Student: The target is the ubiquitin-like domain of Protein DDI1 homolog 2 from Xenopus tropicalis, and the binder is an antibody Fv, numbered sequentially along each chain.

Target: MLITVYCVRRDLSEVTFSLEVDGDFELENFRALCELESGIPASETLIVYAERPLTNNQRSLASYGLKDGDVVILRQRETPE

Starting design: VH: QVQLVQSGAEVKKPGSSVKVSCKASGGIYISPISSWVRQAPGQGLEWMGWINLVYGKTNYAQKFQGRVIITADESSNTAYMELNSLKSEDTAVYYCAKKLLIQIPVGGRRQWELTEIWGQGTMVTVSS VL: DIVLTQTPLSLPVSLGDQASISCRSSQSLLDSDGENRLHWYLQKPGQSPKLLIYKASNRESGVPDRFSGSGSGTDFTLKISRVEAEDLGVYFCSQRSSGEIGTFGAGTKLELK

Folding the sequences together gives this model.
Amino acid sequence: MLITVYCVRRDLSEVTFSLEVDGDFELENFRALCELESGIPASETLIVYAERPLTNNQRSLASYGLKDGDVVILRQRETPE
Amino acid sequence: QVQLVQSGAEVKKPGSSVKVSCKASGGIYISPISSWVRQAPGQGLEWMGWINLVYGKTNYAQKFQGRVIITADESSNTAYMELNSLKSEDTAVYYCAKKLLIQIPVGGRRQWELTEIWGQGTMVTVSS
Amino acid sequence: DIVLTQTPLSLPVSLGDQASISCRSSQSLLDSDGENRLHWYLQKPGQSPKLLIYKASNRESGVPDRFSGSGSGTDFTLKISRVEAEDLGVYFCSQRSSGEIGTFGAGTKLELK
């Protein structure tokens, strides 16, 4: 499936990148790809699909309902002081 | 179809304030960042500042620091620009701008691309 | 502030001409990611500005391929291979580094002879 990742950072930075992945890809592996493309550490990635955060790293992308041509929003988690 | 609709024209006296609204409507993937630009009659464009709603961050051009306040209301998809202590040289058209995702065909597949849209502009006239 | 100097300020053309507009920056616009943070806008009479070219050379969606951008560092050029009536208006270059406000050039008016 081809997924568009819309990345918004703390500054004015807004970017998109596309990932070709299998639907059986686990969320953990997807976070690693997002880190490679965005520079956001995988542990600090906040991934939102259909207005819901994706939180279980062992679930597949297809199990969250991701399909070819879908968009996910990538943000960096707020870090406590 | 996504549009940025700004509030109507205003006529103001020197020393007063103006608050221009910019409502984004339509679309699913509208940027949380709003930018503001002005253009005095017959003049060029000036960036004024921006807000990033995700992180509650603002930044203002030095020229407007202390006189401009940019805010936004996430629930209504509306950004605001307030300019205080108005002077005659603040007479201008004020624009908002945002990015959004548009769908593009790539080999018959659904893909998305960032594009930039601007509001229609709001004329603010400051005259004594 | 980064100053952008556009030349010429007025560019009279006939339809079908090639047009070339220059933008020179007081500082390099080449960022650490290898991209130039220089953009081109067209403002047609009575309209809002419209982004044409982003990051020096990338056409915005829906922009005809007769528009091309080139350059790096401090010197940038917008070219129109064959001017059409819908291309008339004022062209602005702009710079916006991440997290900064940005600036515009003074504009170049593309107009009929």
């Amino acid at each position: 499936m081809l997924i568009t990742v819309y990345c918004v950072r703390r500054d004015l930075s807004e970017v998109t990148f596309s990932l070709e992945v299998d639907g059986d890809f686990e969320l953990e592996n997807f976070r690693a790809l997002c880190e490679l493309e965005s520079g956001i550490p995988a542990s600090e990635t906040l991934i939102v699909y259909a207005e819901r955060p994706l939180t279980n790293n062992q679930r597949s992308l297809a199990s969250y309902g991701l399909k070819d041509g879908d968009v996910v929003i990538l943000r960096q988690r707020e870090t406590p002081e | 179809q996504v549009q940025l609709v700004q509030s109507g024209a205003e006529v103001k006296k020197p020393g007063s304030s103006v608050k221009v609204s910019c409502k984004a409507s339509g679309g699913i993937y509208i940027s949380p960042i709003s930018s503001w630009v002005r253009q005095a009659p017959g003049q060029g464009l000036e960036w004024m500042g921006w807000i990033n709603l995700v992180y509650g961050k603002t930044n203002y051009a030095q020229k407007f620091q202390g006189r401009v306040i940019i805010t936004a209301d996430e629930s209504s998809n509306t950004a605001y620009m307030e300019l205080n202590s108005l002077k005659s040289e603040d007479t201008a058209v004020y624009y908002c701008a945002k990015k959004l995702l548009i769908q593009i065909p790539v080999g018959g597949r659904r893909q998305w691309e960032l594009t930039e849209i601007w509001g229609q502009g709001t004329m603010v006239t400051v005259s004594s | 502030d980064i100053v952008l100097t556009q030349t010429p300020l007025s560019l009279p053309v006939s339809l079908g001409d090639q047009a070339s507009i220059s933008c020179r920056s007081s500082q390099s616009l080449l960022d650490s990611d290898g991209e130039n943070r220089l953009h081109w806008y067209l403002q047609k009479p009575g309209q809002s500005p419209k982004l044409l070219i982003y990051k020096a050379s990338n056409r915005e969606s829906g922009v005809p391929d007769r528009f091309s951008g080139s350059g790096s560092g401090t010197d940038f050029t917008l070219k129109i291979s064959r001017v059409e009536a819908e291309d008339l208006g004022v062209y602005f270059c702009s710079q916006r580094s991440s997290g900064e406000i940005g600036t515009f050039g003074a504009g170049t008016k593309l107009e009929l002879k």

How does the binder sit?

Tutor: It lies across the target's strands and adjoining loops, mostly using its heavy chain. CDR-H1 meets target Tyr6, Val8 and Glu14, CDR-H2 the stretch from Val8 to Leu12 and around Arg75, and CDR-H3 reaches Leu2, Tyr6 and Asp68 to Val71. Light Arg96 touches target Leu12. All structures and binding outcomes here are computed, and none is measured.

Student: Tell me plainly whether tryptophan in place of heavy Tyr55, with tyrosine in place of heavy Trp112, helps or harms binding.

Tutor: It harms predicted binding greatly. Tyr55 hydrogen-bonds to the backbone of target Val8 and Gln76, while Trp112 rests on target Thr4 and Val71. The mutant has no reliable pose, so I cannot say which exchange of rings disrupts the fit.

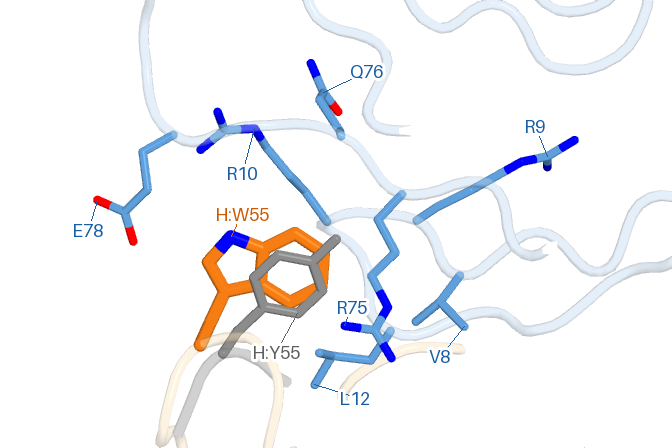
Tryptophan in place of heavy Tyr55 near target Val8, Arg10 and Gln76, with the old side chain gray, the new orange and target residues blue. Each close-up shows one of several predicted models, with close polar atoms joined by dashes; the text follows the consensus of the predictions, so the two can differ.

Student: What's the likely effect of isoleucine in place of heavy Val54 and serine in place of heavy Leu101?

Tutor: Likely a large loss in binding, with no dependable pose. Val54 lies against target Arg75, and Leu101 against target Tyr6 and Val71. Small, polar serine may cover that hydrophobic patch poorly, though the pair is judged together.

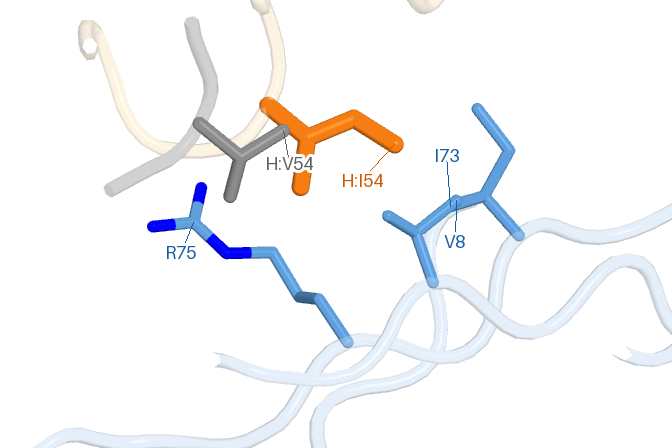
Isoleucine in place of heavy Val54, with target Val8, Ile73 and Arg75.

Student: Weaker or stronger with glutamine in place of heavy Val54 and phenylalanine in place of heavy Leu101?

Tutor: Much weaker, by prediction, and the placement is again uncertain. Glutamine brings a polar amide to a packing position, and phenylalanine may crowd target Tyr6. Either could be responsible.

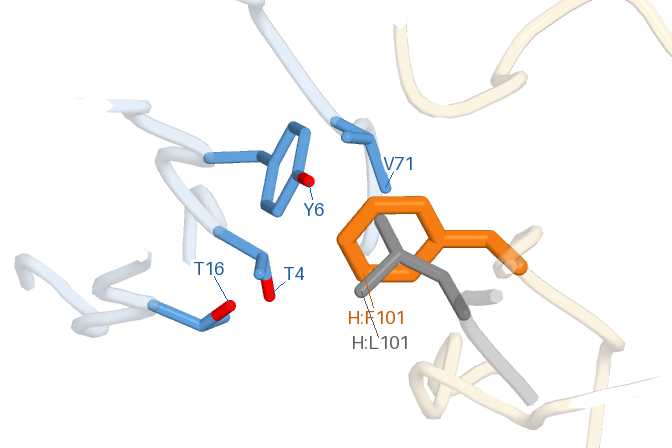
Phenylalanine in place of heavy Leu101, with target Thr4, Tyr6 and Val71.

Student: Good or bad for binding: phenylalanine in place of heavy Tyr55 and lysine in place of heavy Arg110?

Tutor: Bad, in the model. Lysine touches target Gly69 as arginine does. Phenylalanine stays against target Arg9 and Arg10 but loses the backbone hydrogen bonds to Val8 and Gln76, so I suspect the missing hydroxyl.

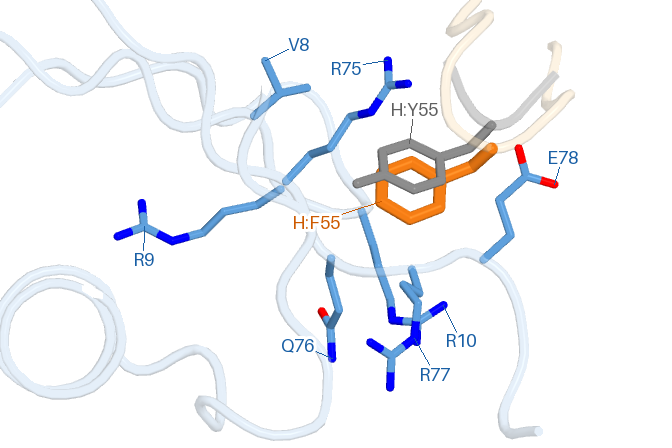
Phenylalanine in place of heavy Tyr55, with target Val8, Arg9, Arg10 and Gln76.

Student: Say whether isoleucine in place of heavy Pro32, with tyrosine in place of heavy Gln111, hurts or helps.

Tutor: It helps predicted binding greatly, and this mutant becomes the working design. Position 32 moves its contact from target Val8 to Tyr6, while 111 stays on target Leu2. Heavy Val54 gains packing on target Ile73 and a backbone hydrogen bond to Arg75, and heavy Tyr55 bonds to the backbone of target Arg9. Heavy Ser31 loses its bonds to target Tyr6 and Glu14. The pair seems to seat CDR-H2 more snugly.

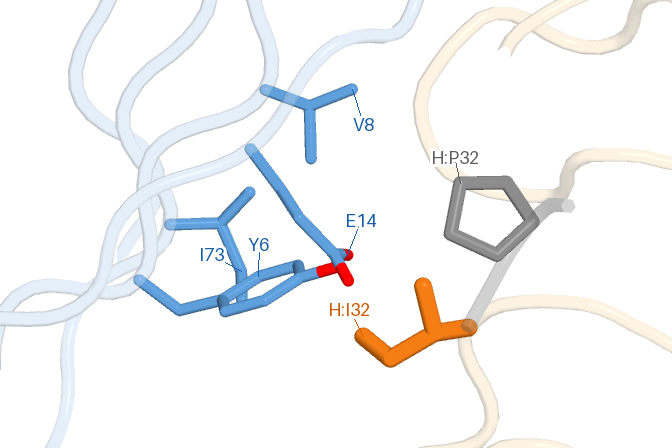
Isoleucine in place of heavy Pro32, with target Tyr6, Val8 and Ile73.

Student: Does arginine in place of heavy Tyr55, with arginine in place of light Gly99, help or harm?

Tutor: It harms badly, the prediction says. Heavy Arg55 forms a salt bridge with target Glu78, but gives up tyrosine's backbone bonds to Val8, Arg9 and Arg10 and sits near positively charged Arg75. Light Arg99 leans on target Asp11, which glycine only grazes. The new contacts apparently cannot make up for the tyrosine.

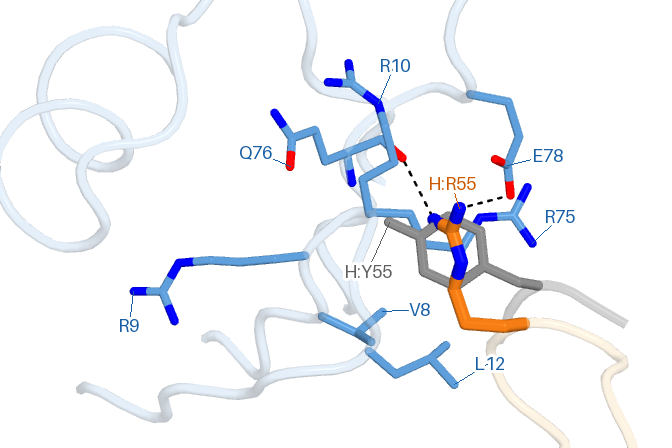
Arginine in place of heavy Tyr55, with target Arg10, Arg75 and Glu78.

Student: What's the likely effect of valine in place of heavy Ile32 and tyrosine in place of heavy Arg109?

Tutor: Likely no real change in binding, so the working design stays. Valine keeps the contact with target Tyr6. Tyrosine loses arginine's packing on target Leu2 and its salt bridges with Glu20 and Asp68, which suggests those are dispensable.

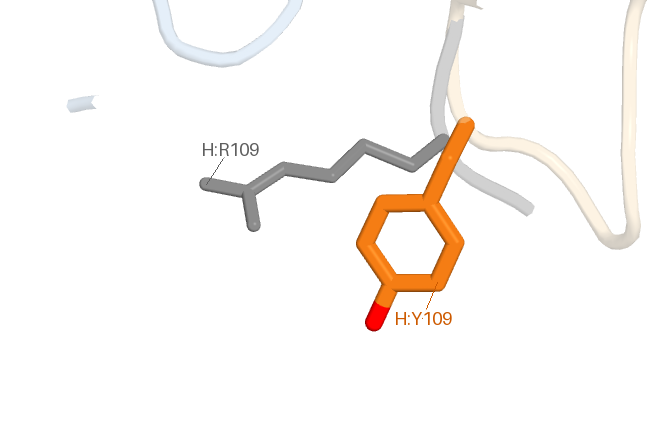
Tyrosine in place of heavy Arg109, with the old binder laid onto the new pose and no target residue close enough to draw.

Student: Weaker or stronger with lysine in place of heavy Ile30 and isoleucine in place of heavy Val54?

Tutor: Predicted to be far weaker, without a trustworthy pose. Ile30 brushes target Val71 and Ile73, hydrophobic neighbours that may not suit a charge. Val54 nestles among target Val8, Ile73 and Arg75, but this pair cannot show whether enlarging it matters.

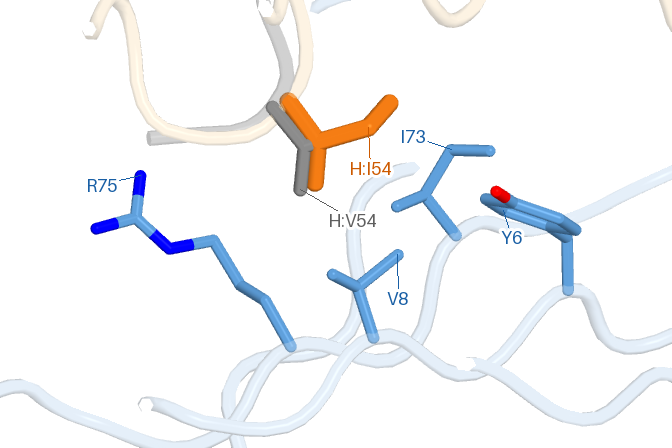
Isoleucine in place of heavy Val54, with target Tyr6, Val8, Ile73 and Arg75.

Student: Good or bad: methionine in place of heavy Leu101 and alanine in place of heavy Arg109?

Tutor: Bad for modelled binding. Methionine still meets target Tyr6, alanine drops the salt bridges, and heavy Trp112 leaves target Thr4. Since losing those bridges is tolerated with tyrosine at 109, flexible methionine may be a poorer fit than branched leucine.

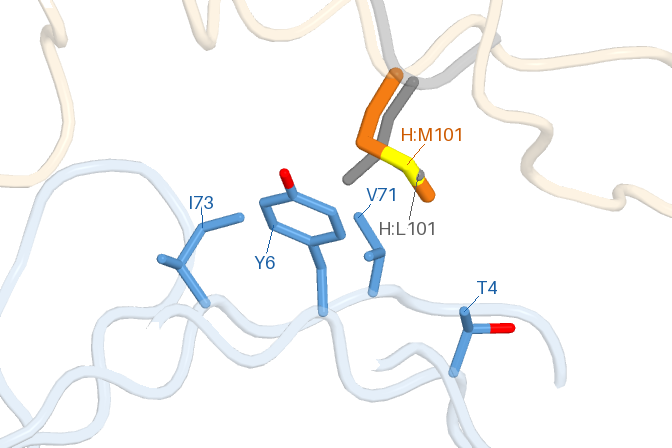
Methionine in place of heavy Leu101, with target Thr4, Tyr6 and Val71.

Student: Say whether threonine in place of both heavy Tyr55 and heavy Leu101 hurts or helps.

Tutor: It is expected to hurt severely, and no convincing pose emerges. Threonine has a hydroxyl but probably lacks the reach for tyrosine's backbone bonds, and it offers target Tyr6 less hydrophobic surface than leucine. Their shares of the loss are unknown.

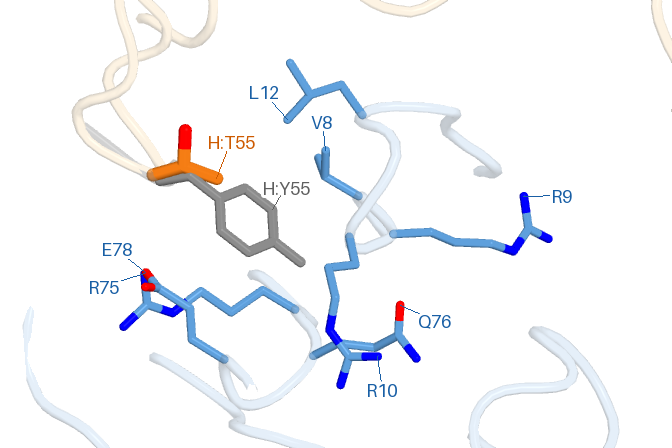
Threonine in place of heavy Tyr55, laid onto the earlier design's pose, with target Val8, Arg10 and Gln76.

Student: Tell me plainly whether valine in place of heavy Ile33, with isoleucine in place of heavy Pro105, helps or harms.

Tutor: It helps, by prediction, and both substitutions enter the working design. Neither position touches the target consistently, before or after. Heavy Asn52 gains packing on target Leu12, but the contacts do not really explain the improvement.

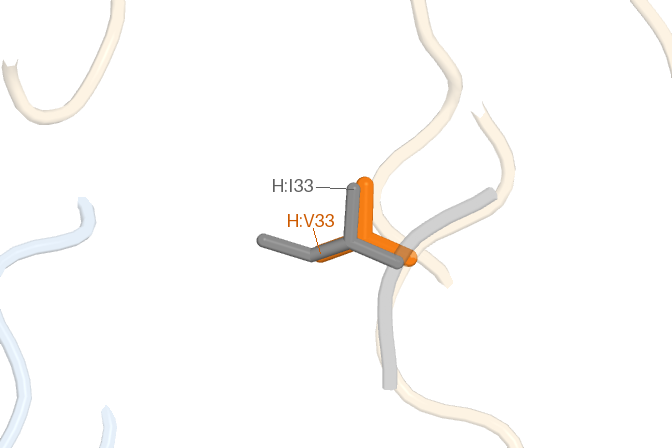
Valine in place of heavy Ile33, with no target residue close enough to draw.

Student: What's the likely effect of alanine in place of heavy Lys99 and glycine in place of heavy Leu100?

Tutor: Likely a loss in binding. Alanine removes lysine's salt bridge with target Glu14. Position 100 has no lasting contact either way, though glycine could loosen the loop. Elsewhere, contacts with target Leu12 and Asp70 go while others with Leu2 and Glu20 appear, so the lost bridge is only one plausible cause.

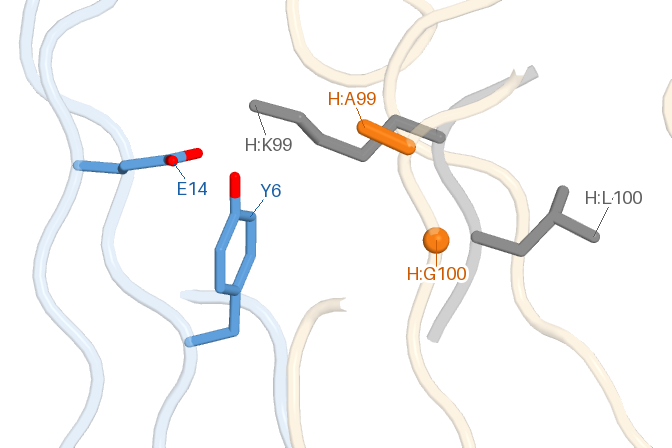
Alanine in place of heavy Lys99 and glycine in place of heavy Leu100, with target Tyr6 and Glu14.

Student: Weaker or stronger with lysine in place of heavy Arg110 and proline in place of heavy Leu114?

Tutor: Neither, as modelled, and the working design stands. Lysine stays on target Gly69 but loses the Asp70 salt bridge and the bond to Asp68's backbone. Proline preserves the packing on target Tyr6. Heavy Arg109 and Tyr111 pick up target Leu2, perhaps compensating.

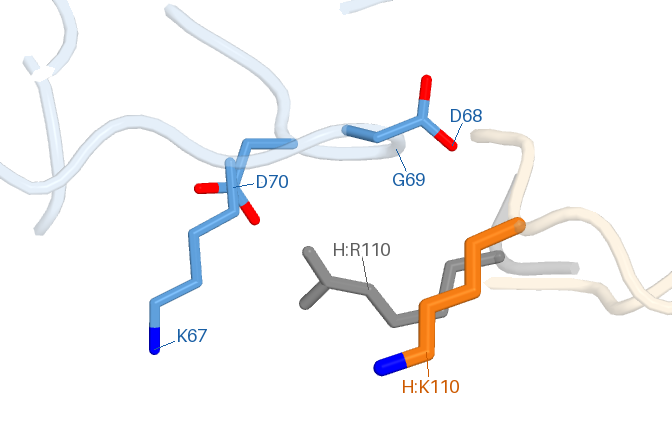
Lysine in place of heavy Arg110, with target Asp68, Gly69 and Asp70.

Student: Good or bad: proline in place of heavy Ile32 and glutamine in place of heavy Tyr111?

Tutor: Very bad for predicted binding. Restoring these starting residues keeps 32 on target Tyr6, and glutamine even reaches target Leu2 and Ser18, where tyrosine has no stable contact. Heavy Ser31 regains its bonds too. Yet heavy Val54 loses target Ile73 and its bond to Arg75, and heavy Tyr55 slips off Arg75. That supports the idea that the seating of CDR-H2 counts for more.

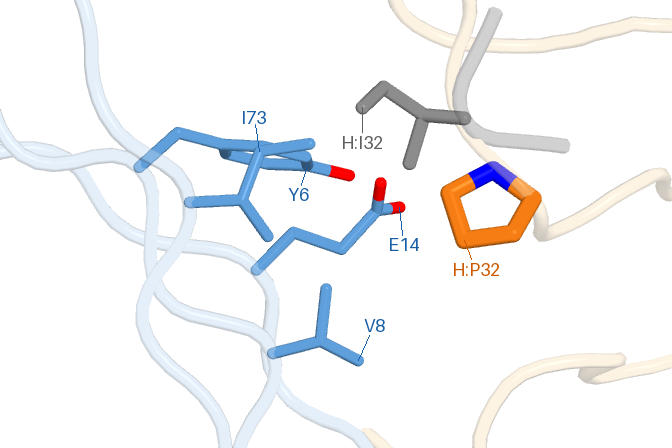
Proline in place of heavy Ile32, with target Tyr6, Val8 and Ile73.

Student: Say whether isoleucine in place of heavy Val54, with phenylalanine in place of heavy Trp112, hurts or helps.

Tutor: Neither, in the prediction, so neither is kept. Isoleucine retains all of valine's contacts, and phenylalanine stays on target Val71 while losing the bond to Gly69's backbone. Isoleucine can evidently fit here, which points suspicion at its earlier partners, heavy Ser101 and Lys30, although the surrounding design differs.

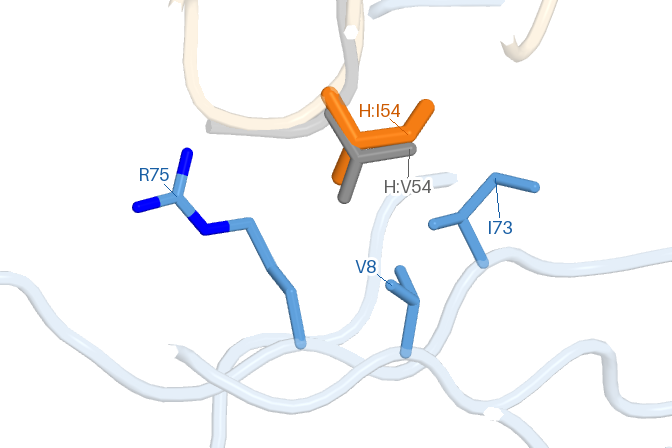
Isoleucine in place of heavy Val54, with target Val8, Ile73 and Arg75.

Student: Does methionine in place of heavy Trp50, with threonine in place of heavy Arg110, help or harm?

Tutor: It harms computed binding. Methionine only skims target Leu12, which tryptophan presses against. Threonine keeps target Gly69 but loses Asp68 and Asp70. Lysine at 110 sheds the same contacts without a net cost, so the missing ring is the likelier cause.

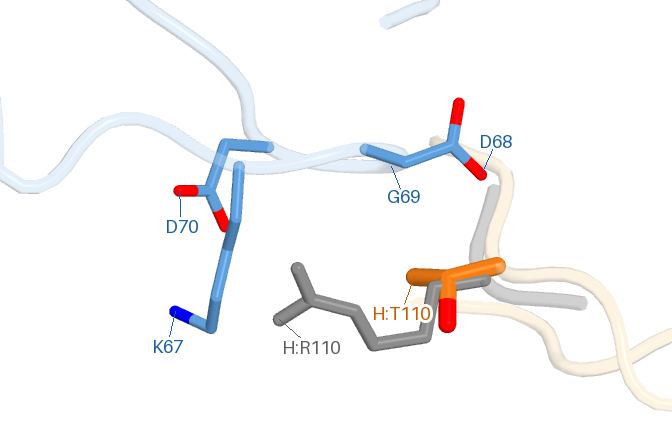
Threonine in place of heavy Arg110, with target Asp68, Gly69 and Asp70.

Student: Which design comes out best overall?

Tutor: The one carrying heavy Ile32, Val33, Ile105 and Tyr111. It is predicted to bind far better than the start, with a confidently modelled interface.

Final design: VH: QVQLVQSGAEVKKPGSSVKVSCKASGGIYISIVSSWVRQAPGQGLEWMGWINLVYGKTNYAQKFQGRVIITADESSNTAYMELNSLKSEDTAVYYCAKKLLIQIIVGGRRYWELTEIWGQGTMVTVSS VL: DIVLTQTPLSLPVSLGDQASISCRSSQSLLDSDGENRLHWYLQKPGQSPKLLIYKASNRESGVPDRFSGSGSGTDFTLKISRVEAEDLGVYFCSQRSSGEIGTFGAGTKLELK

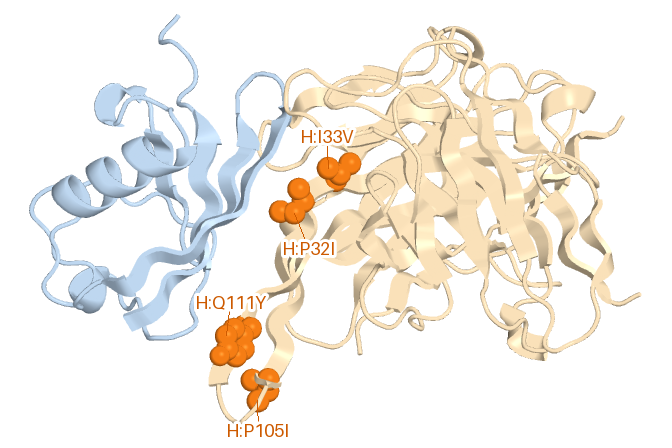
The whole final complex, with the target pale blue, the binder pale orange and side chains that differ from the start as orange spheres.

Student: What does this target want from a binder?

Tutor: Substitutions come in pairs, so single positions are judged by inference. The predictions favor tyrosine at heavy 55, bonding to the backbone of target Val8, Arg10 and Gln76, and a branched hydrophobic residue at heavy 54 among Val8, Ile73 and Arg75. Target Tyr6 suits leucine at heavy 101 and isoleucine or valine at heavy 32, paired with tyrosine at heavy 111. They also favor tryptophan at heavy 50 over target Leu12, lysine at heavy 99 facing Glu14, and tryptophan or phenylalanine at heavy 112 on Val71. The salt bridges from heavy 109 and 110 look more negotiable.

They argue against replacing heavy Tyr55 or Leu101, since every mutant that does so fares worse, against a charge at heavy 30 beside target Ile73, and against returning to heavy Pro32 with Gln111.